# Nanobody recognition of a Bacillota arsenate reductase

The target was arsenate reductase from Bacillota, an enzyme that converts arsenate to arsenite. The nanobody's site combined the C-terminal helix and tail, a neighbouring strand and the end of another helix.

Target sequence: MKETLFIGYPKCSTCQKAYQALENLGIHATYRDITKDNPTKEEIQSWIDQGVSLDKLFNTSGMKYRELNVKEKRQSASQKELIELLASDGMLVKRPIVIQGDTIIVGKKEKEYALLEKA

Starting nanobody: EVQLVESGGRLVRTGGSLRLSCAASGFTFRNANFGWFRQAPGKEREVVAAIYSSDDSTWHADFVKGRFTISRDNAKNTVYLQMNSLKPEDTAVYYCAALPSLRGRTLKVYWGQGTQVTVSS

Computed backbone of the complex, before any changes:
């Protein structure tokens, strides 16, 4: 039985629908609130090392992304600086994120959850 | 390189049967989870069935339960979808999908090119 982690924002409708999709498939994921227990630098680095695109981890449609001028910062910042930025504010991080073992699914891809192991 | 090649889609009449095949290469077949998905014109892609490497268990969507059966042949590196009692609403492009276990890599779902199934009334 594999542990499944769901990282999302409870007030976000996309996250609510994605979590419900896991429940409907019988996958009982631990819910981690991205605004209260946001991803750490170490976690983000680990995901990138496993092949997740750093560019895909930014919530580019979010207000915080615009307020902090992240688009401009990404043109000049190092990878280390961008990881630190993502870790500084969970509202900058793309959600939901589903993790099961080595599998990491980022964004609105709930149709793919059917391929995850069931509880 | 991961490759999934579907075959077997064709025109069939209502009530007919059809077996789709998905030949897989570029990863350890028996360690992957597989699924069949379909997409009708103007509709979102939806999961039809899945088969899991951990225990060879299967899952089928309610709208195909009792009519469709997913299976796999590890010797041939092939996944099948047996479709019985076909209905016009089963008309769609059917896609094979795989979630392989690759060493130390975050994995995404890999997709085949699709095979067209058309069910006439």
């Amino acid at each position: 039985m594999k542990e499944t982690l769901f990282i999302g924002y409870p007030k976000c409708s996309t996250c609510q629908k994605a979590y419900q999709a896991l429940e409907n498939l019988g996958i009982h994921a631990t819910y981690r609130d991205i605004t209260k227990d946001n991803p750490t630098k170490e976690e983000i680095q680990s995901w990138i090392d496993q092949g997740v695109s750093l560019d895909k981890l930014f919530n580019t449609s979010g207000m915080k992304y615009r307020e902090l001028n992240v688009k401009e910062k990404r043109q000049s910042a190092s990878q280390k600086e961008l990881i630190e930025l993502l870790a500084s504010d969970g509202m900058l991080v793309k959600r939901p994120i589903v993790i099961q073992g080595d599998t990491i699914i980022v964004g609105k891809k709930e149709k793919e959850y059917a391929l995850l192991e069931k509880a | 390189e991961v490759q999934l090649v579907e075959s077997g889609g064709r025109l069939v009449r209502t009530g007919g049967s059809l077996r789709l095949s998905c030949a897989a290469s570029g990863f350890t077949f028996r360690n992957a989870n597989f699924g069949w998905f379909r997409q009708a014109p103007g509709k979102e892609r939806e999961v039809v069935a899945a088969i899991y490497s951990s225990d060879d268990s299967t899952w089928h969507a309610d709208f195909v339960k009792g009519r469709f059966t997913i299976s796999r042949d590890n010797a041939k590196n092939t996944v099948y979808l047996q479709m019985n009692s076909l209905k016009p609403e089963d008309t769609a492009v059917y896609y094979c999908a795989a979630l392989p276990s690759l060493r130390g890599r975050t994995l995404k779902v890999y997709w085949g090119q699709g095979t067209q199934v058309t069910v006439s009334s």

All structures were computed, and each effect on binding was judged from the predicted interface rather than measured. Numbering runs sequentially along each chain, without an antibody scheme. Each design was made from, and compared with, the best so far, called the working design.

## 1. G35Y/A50L/W59I

With G35Y/A50L/W59I, predicted binding was much weaker. Binder G35 and A50 had lightly touched target L115, while binder W59 lay against target L25 and K118. The variant could not be placed reliably, so crowding near the helix and loss of the tryptophan's packing remained only possible causes.

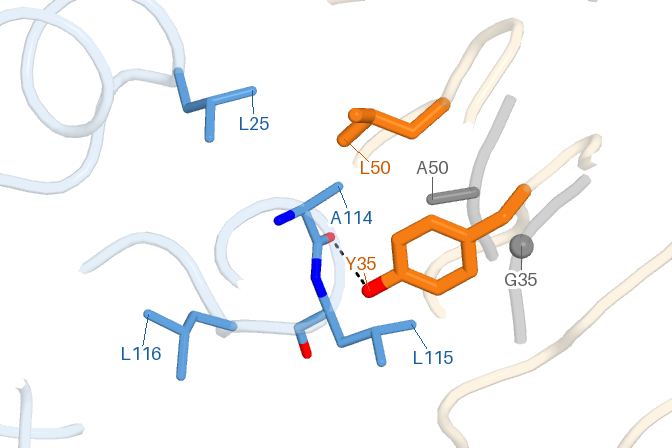
G35Y and A50L are shown with old side chains in gray, new ones in orange, and target L25, A114, L115 and L116 in blue. Only one of the repeated predictions is pictured each time, with dashes for its possible hydrogen bonds; the discussion ignores those that don't recur across predictions.

## 2. G35I/A50S/S54D

G35I/A50S/S54D was predicted to destabilize the complex greatly, and no dependable pose emerged. Binder S54 had hydrogen-bonded to target E117, which might repel an aspartate. Added bulk at binder positions 35 and 50 was again a plausible contributor.

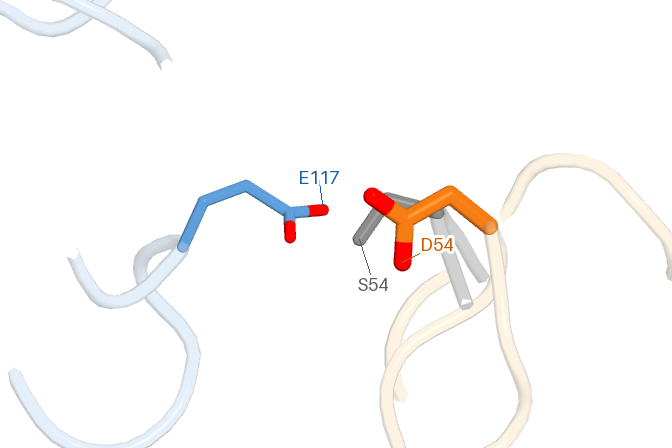
S54D is shown near target E117, with the variant laid onto the earlier design's pose.

## 3. T106A/L107A

T106A/L107A, in CDR3, strengthened the modelled interaction and became the working design. Binder A106 kept the backbone-to-backbone hydrogen bond with target Q50 but gave up threonine's other bond and its packing against target Q50, G51, V52 and I104. Binder residue 107 still grazed target D102, T103 and I104. These contacts did not explain the gain, though smaller side chains may have let the loop settle more easily.

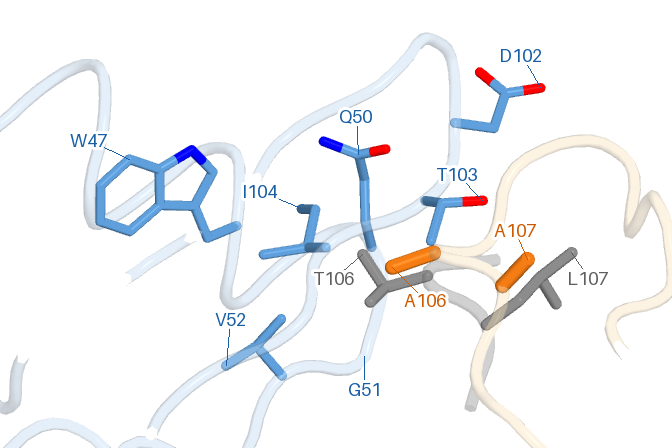
T106A and L107A appear with target Q50, G51, D102, T103 and I104.

## 4. R30S/S54R/R105L

R30S/S54R/R105L left predicted binding about the same and was not kept. In CDR2, residue 54 traded its hydrogen bond to target E117 for one to the backbone of target K118, perhaps an even exchange. Binder residue 30 still made no lasting contact, and 105 only brushed target Q50.

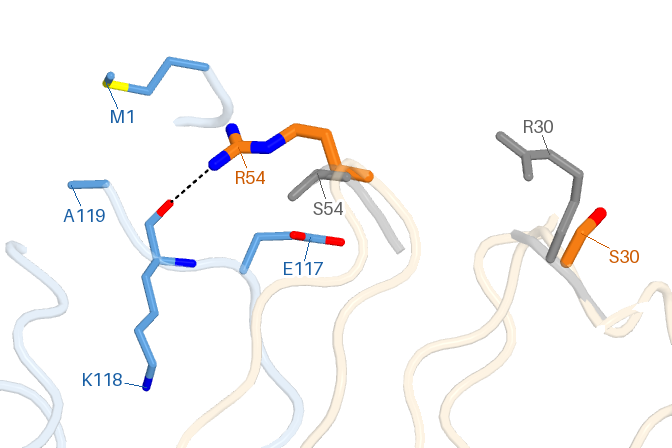
S54R and R30S are drawn with target M1, E117, K118 and A119.

## 5. R103N/R105L

After R103N/R105L, the modelled interaction was essentially unchanged, and the working design stood. Both new CDR3 residues picked up faint contact with target D102. Neither arginine had formed a salt bridge, which may be why their charges were dispensable.

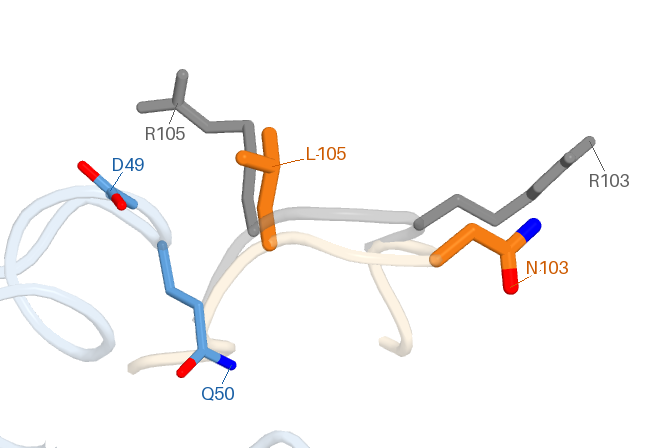
R105L and R103N are shown with target D49 and Q50.

## 6. A106P/A107P/K108L

A106P/A107P/K108L was predicted to destabilize the complex. Binder P107 gained packing against target Q50, G51, T103 and I104, and binder L108 just reached I104, but binder P106 lost the backbone bond to Q50. Proline lacks an amide hydrogen and restricts the backbone, costs that may have outweighed the added packing.

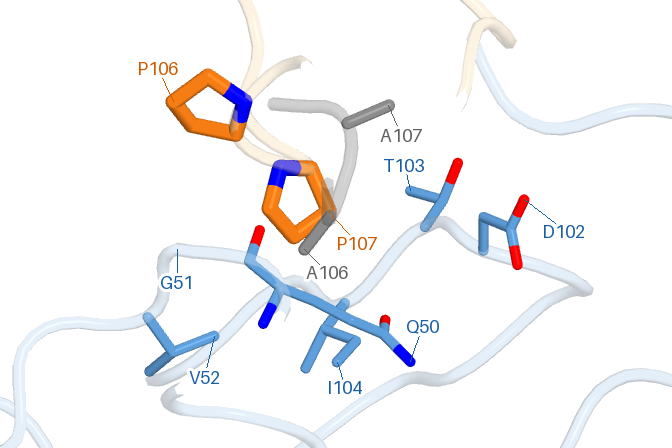
A107P and A106P appear with target Q50, G51, T103 and I104.

## 7. P100A

With P100A, predicted binding was stronger, and the mutation was carried forward. This CDR3 position had no steady contact with the target before or after, so the effect was presumably indirect. Removing proline's constraint may have helped neighbouring residues fit.

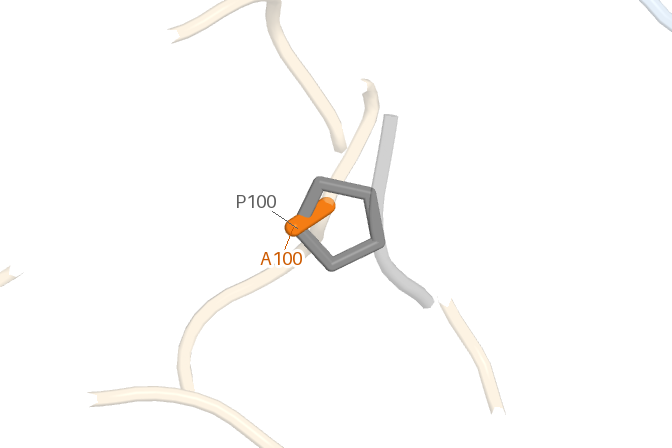
P100A is shown with no target residue close enough to draw.

## 8. N33R/R105T/V109H

N33R/R105T/V109H made the modelled interaction far weaker. In CDR1, N33 had hydrogen-bonded to target E117 and the backbone of target L115. Arginine bonded instead to target Q100 and T103 and formed a salt bridge with D102, but approached the target's positively charged K2.

Binder H109 gained hydrogen bonds to target E112 while losing packing against L115. Binder T105 had less contact with target Q50, and framework F37 shifted from target K111 to A114. The new polar contacts apparently did not repay these losses, although no mutation could be blamed alone.

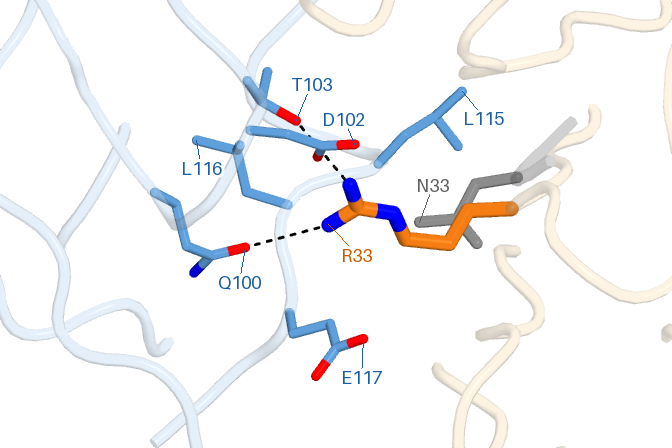
N33R is drawn with target Q100, D102, T103, L115 and E117.

## 9. N33D

For N33D, predicted binding was much weaker. Aspartate is nearly the shape of asparagine, yet the hydrogen bonds to target E117 and the L115 backbone vanished. The likely reason was that an amide able to donate hydrogen bonds had become a carboxylate, placing negative charge beside E117.

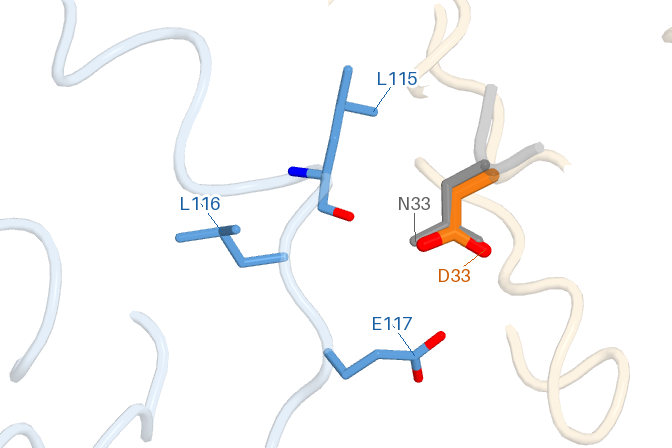
N33D appears with target L115, L116 and E117.

## 10. Y52F/S54R/R105L

Y52F/S54R/R105L was predicted to stabilize the complex and became the working design. Binder F52 stayed against target L115, losing tyrosine's contact with L116 and its hydrogen bonds to K118 and the A114 backbone. Binder R54 only skimmed target E117 and K118, without serine's hydrogen bond, and binder L105 rested against target Q50 as arginine had.

The contacts offered no clear explanation. S54R and R105L had been part of the neutral design 4, which hinted at Y52F, but that mutation was never isolated.

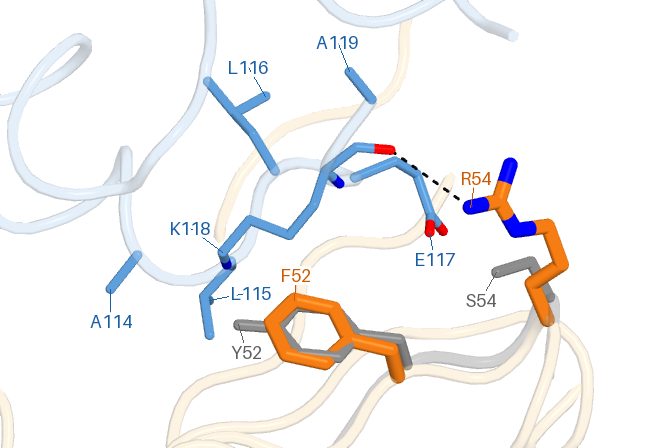
Y52F and S54R are shown with target A114 through A119.

## 11. F52G/S101Y/A106K

The modelled interaction with F52G/S101Y/A106K was far weaker. Glycine removed the binder's aromatic contact with target L115. Binder Y101 packed against target D102, and binder K106 kept its backbone bond while adding hydrogen bonds to target Q50 and D102.

Elsewhere, binder A107 lost its backbone bond to target I104 and its packing against T103, and framework W111 lost its hydrogen bond to target E112. The missing ring, a CDR3 displaced by larger residues, or both could have been responsible.

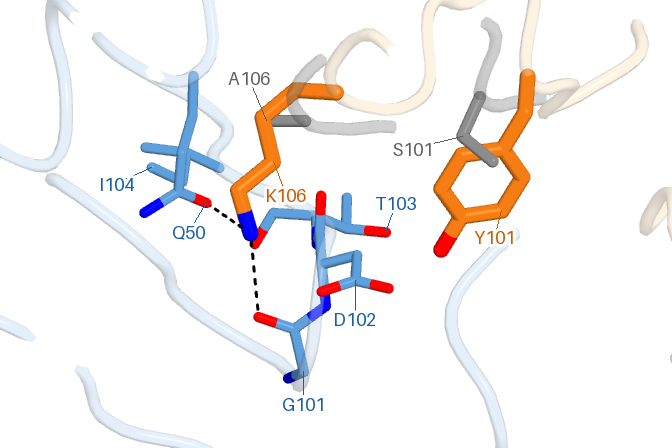
A106K and S101Y appear with target Q50, D102, T103 and I104.

## 12. N33E

N33E was predicted to destabilize the complex severely. The variant had no trustworthy pose to inspect. Like aspartate, however, glutamate cannot ordinarily donate asparagine's hydrogen bonds and would probably be repelled by target E117.

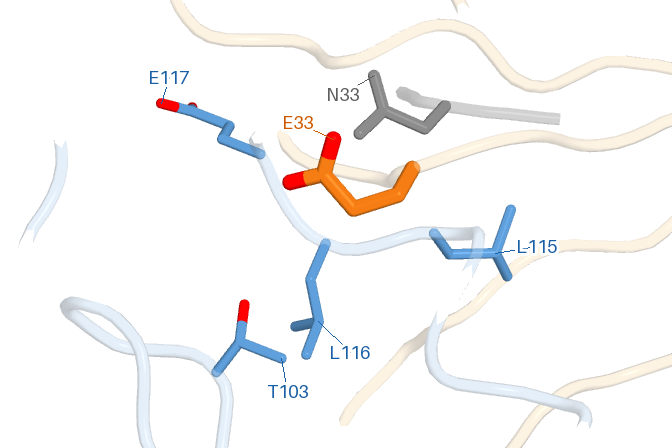
N33E is drawn with target T103, L115, L116 and E117.

## 13. L105R/A107S

L105R/A107S made little difference to predicted binding and was set aside. Binder S107 preserved the backbone bonds to target D102 and I104 and added a hydrogen bond to D102. Framework R45 gained packing against target K111, while binder residue 105 loosened its contact with target Q50. The gains may have been small or offset.

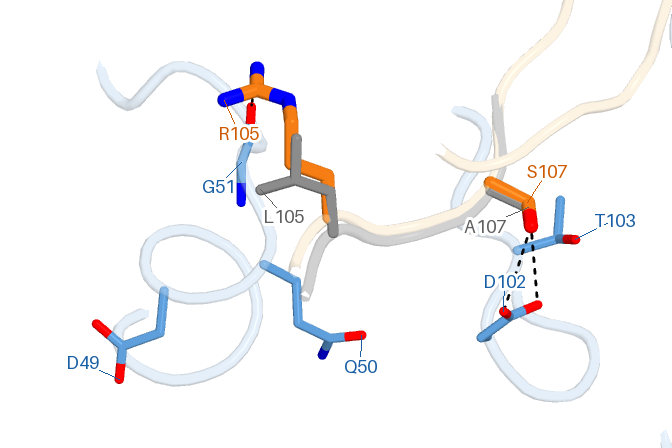
A107S and L105R are shown with target Q50, G51, D102 and T103.

## 14. L105Q

With L105Q, the modelled interaction held steady, and the working design kept leucine. Glutamine lay against target Q50 as leucine had, although binder A106 lost its own packing there. This position seemed to accept polar and nonpolar side chains alike.

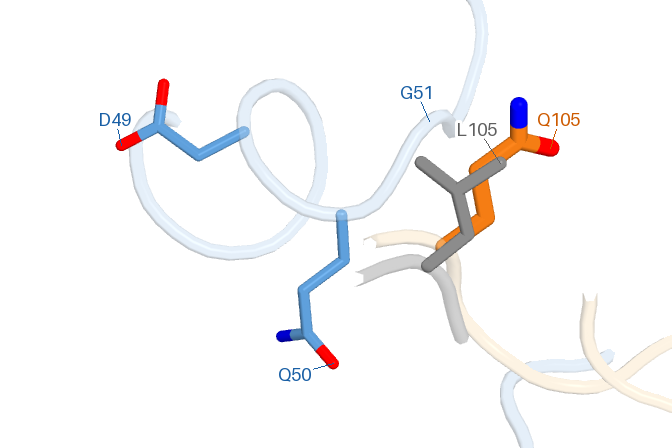
L105Q appears with target D49, Q50 and G51.

## 15. G104Y/V109I

G104Y/V109I weakened predicted binding sharply. Binder Y104 hardly reached target Q50, and binder I109 retained valine's packing against target E112 and L115. The main losses lay elsewhere: binder F37 left target K111, and binder A107 and W111 lost hydrogen bonds to target I104 and E112, respectively. Either the loss of glycine's flexibility or isoleucine's extra bulk may have shifted the interface.

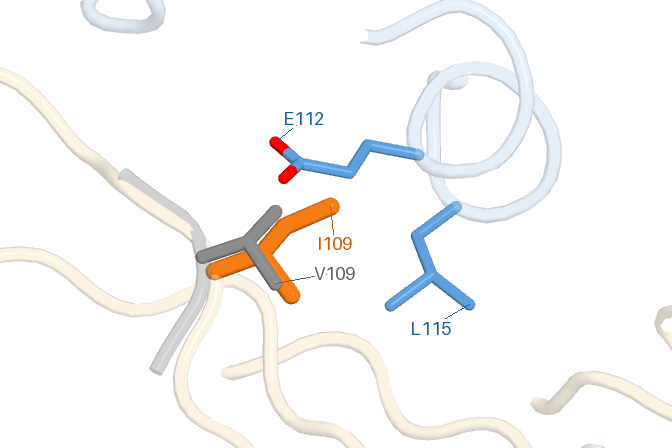
V109I is drawn with target E112 and L115.

## 16. R54H

R54H was predicted neither to stabilize nor to destabilize the complex appreciably, and was not adopted. Arginine had grazed target E117 and K118, and histidine grazed only E117, consistent with a peripheral position.

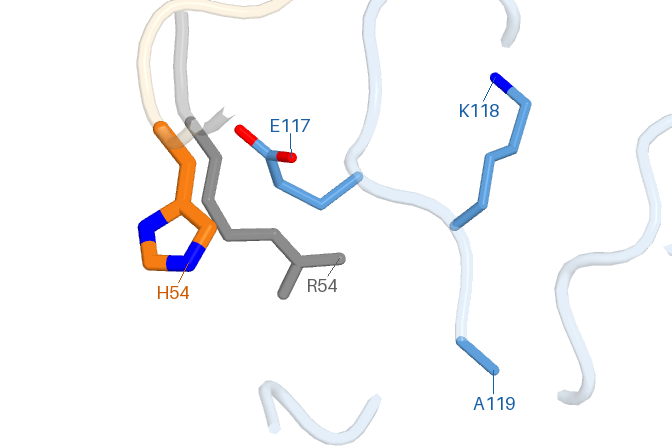
R54H is shown with target E117, K118 and A119.

## 17. N31E/S53A

After N31E/S53A, predicted binding was much as before, so the working design remained. Neither binder position engaged the target steadily in either form, which probably explained the tolerance.

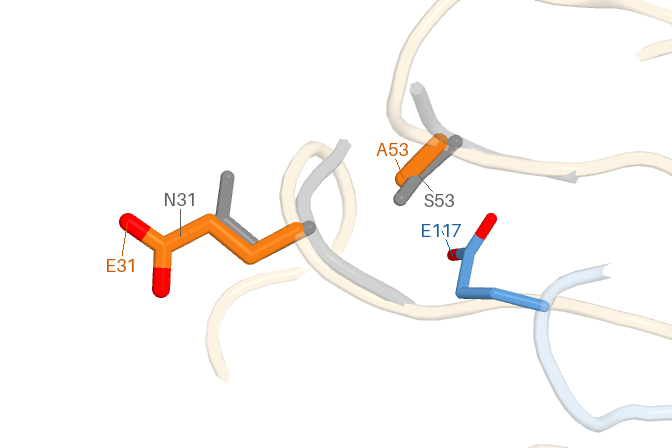
S53A and N31E appear with target E117.

## What the predictions favored

Design 10 was the best overall, carrying Y52F/S54R/P100A/R105L/T106A/L107A. Its interface was confidently modelled, and its predicted binding was far stronger than the starting nanobody's.

Final sequence: EVQLVESGGRLVRTGGSLRLSCAASGFTFRNANFGWFRQAPGKEREVVAAIFSRDDSTWHADFVKGRFTISRDNAKNTVYLQMNSLKPEDTAVYYCAALASLRGLAAKVYWGQGTQVTVSS

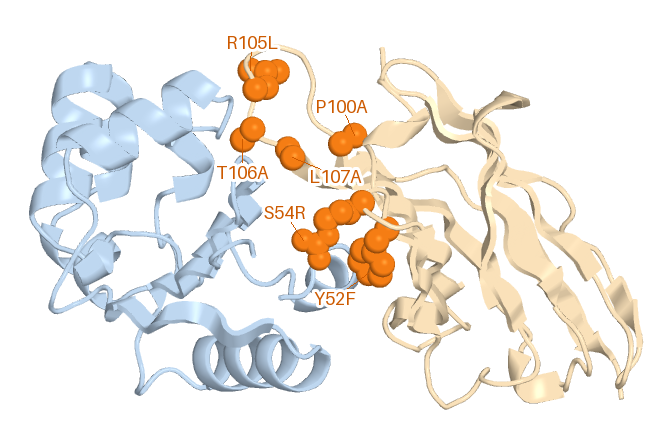
The final complex is shown with the target in pale blue, the binder in pale orange and side chains that differ from the start as orange spheres.

The predictions favored a hydrophobic surface around target L115, supplied by binder F37, F52, L99 and V109, with binder V47 against target A114. Polar contacts bordered it: binder E44 paired with target K111, and binder W111 bonded to target E112. The clearest preference was for asparagine at binder position 33, a neutral hydrogen-bond donor to target E117 and the L115 backbone.

In CDR3, the models favored alanine over proline at 100 and small residues at 106 and 107, whose backbones bonded to target Q50, D102 and I104. Binder positions 54 and 105 accepted varied chemistry, and the mutations tried at 30, 31, 53 and 103 were tolerated.

The predictions argued most directly against acidic residues at binder position 33. Combined mutations also cautioned against arginine there, added bulk at 35, 50, 104 or 109, loss of the rings at 52 and 59, and prolines at 106 and 107. Designs that gained contacts while giving up CDR3 backbone bonds or packing around target L115 were predicted to bind more weakly.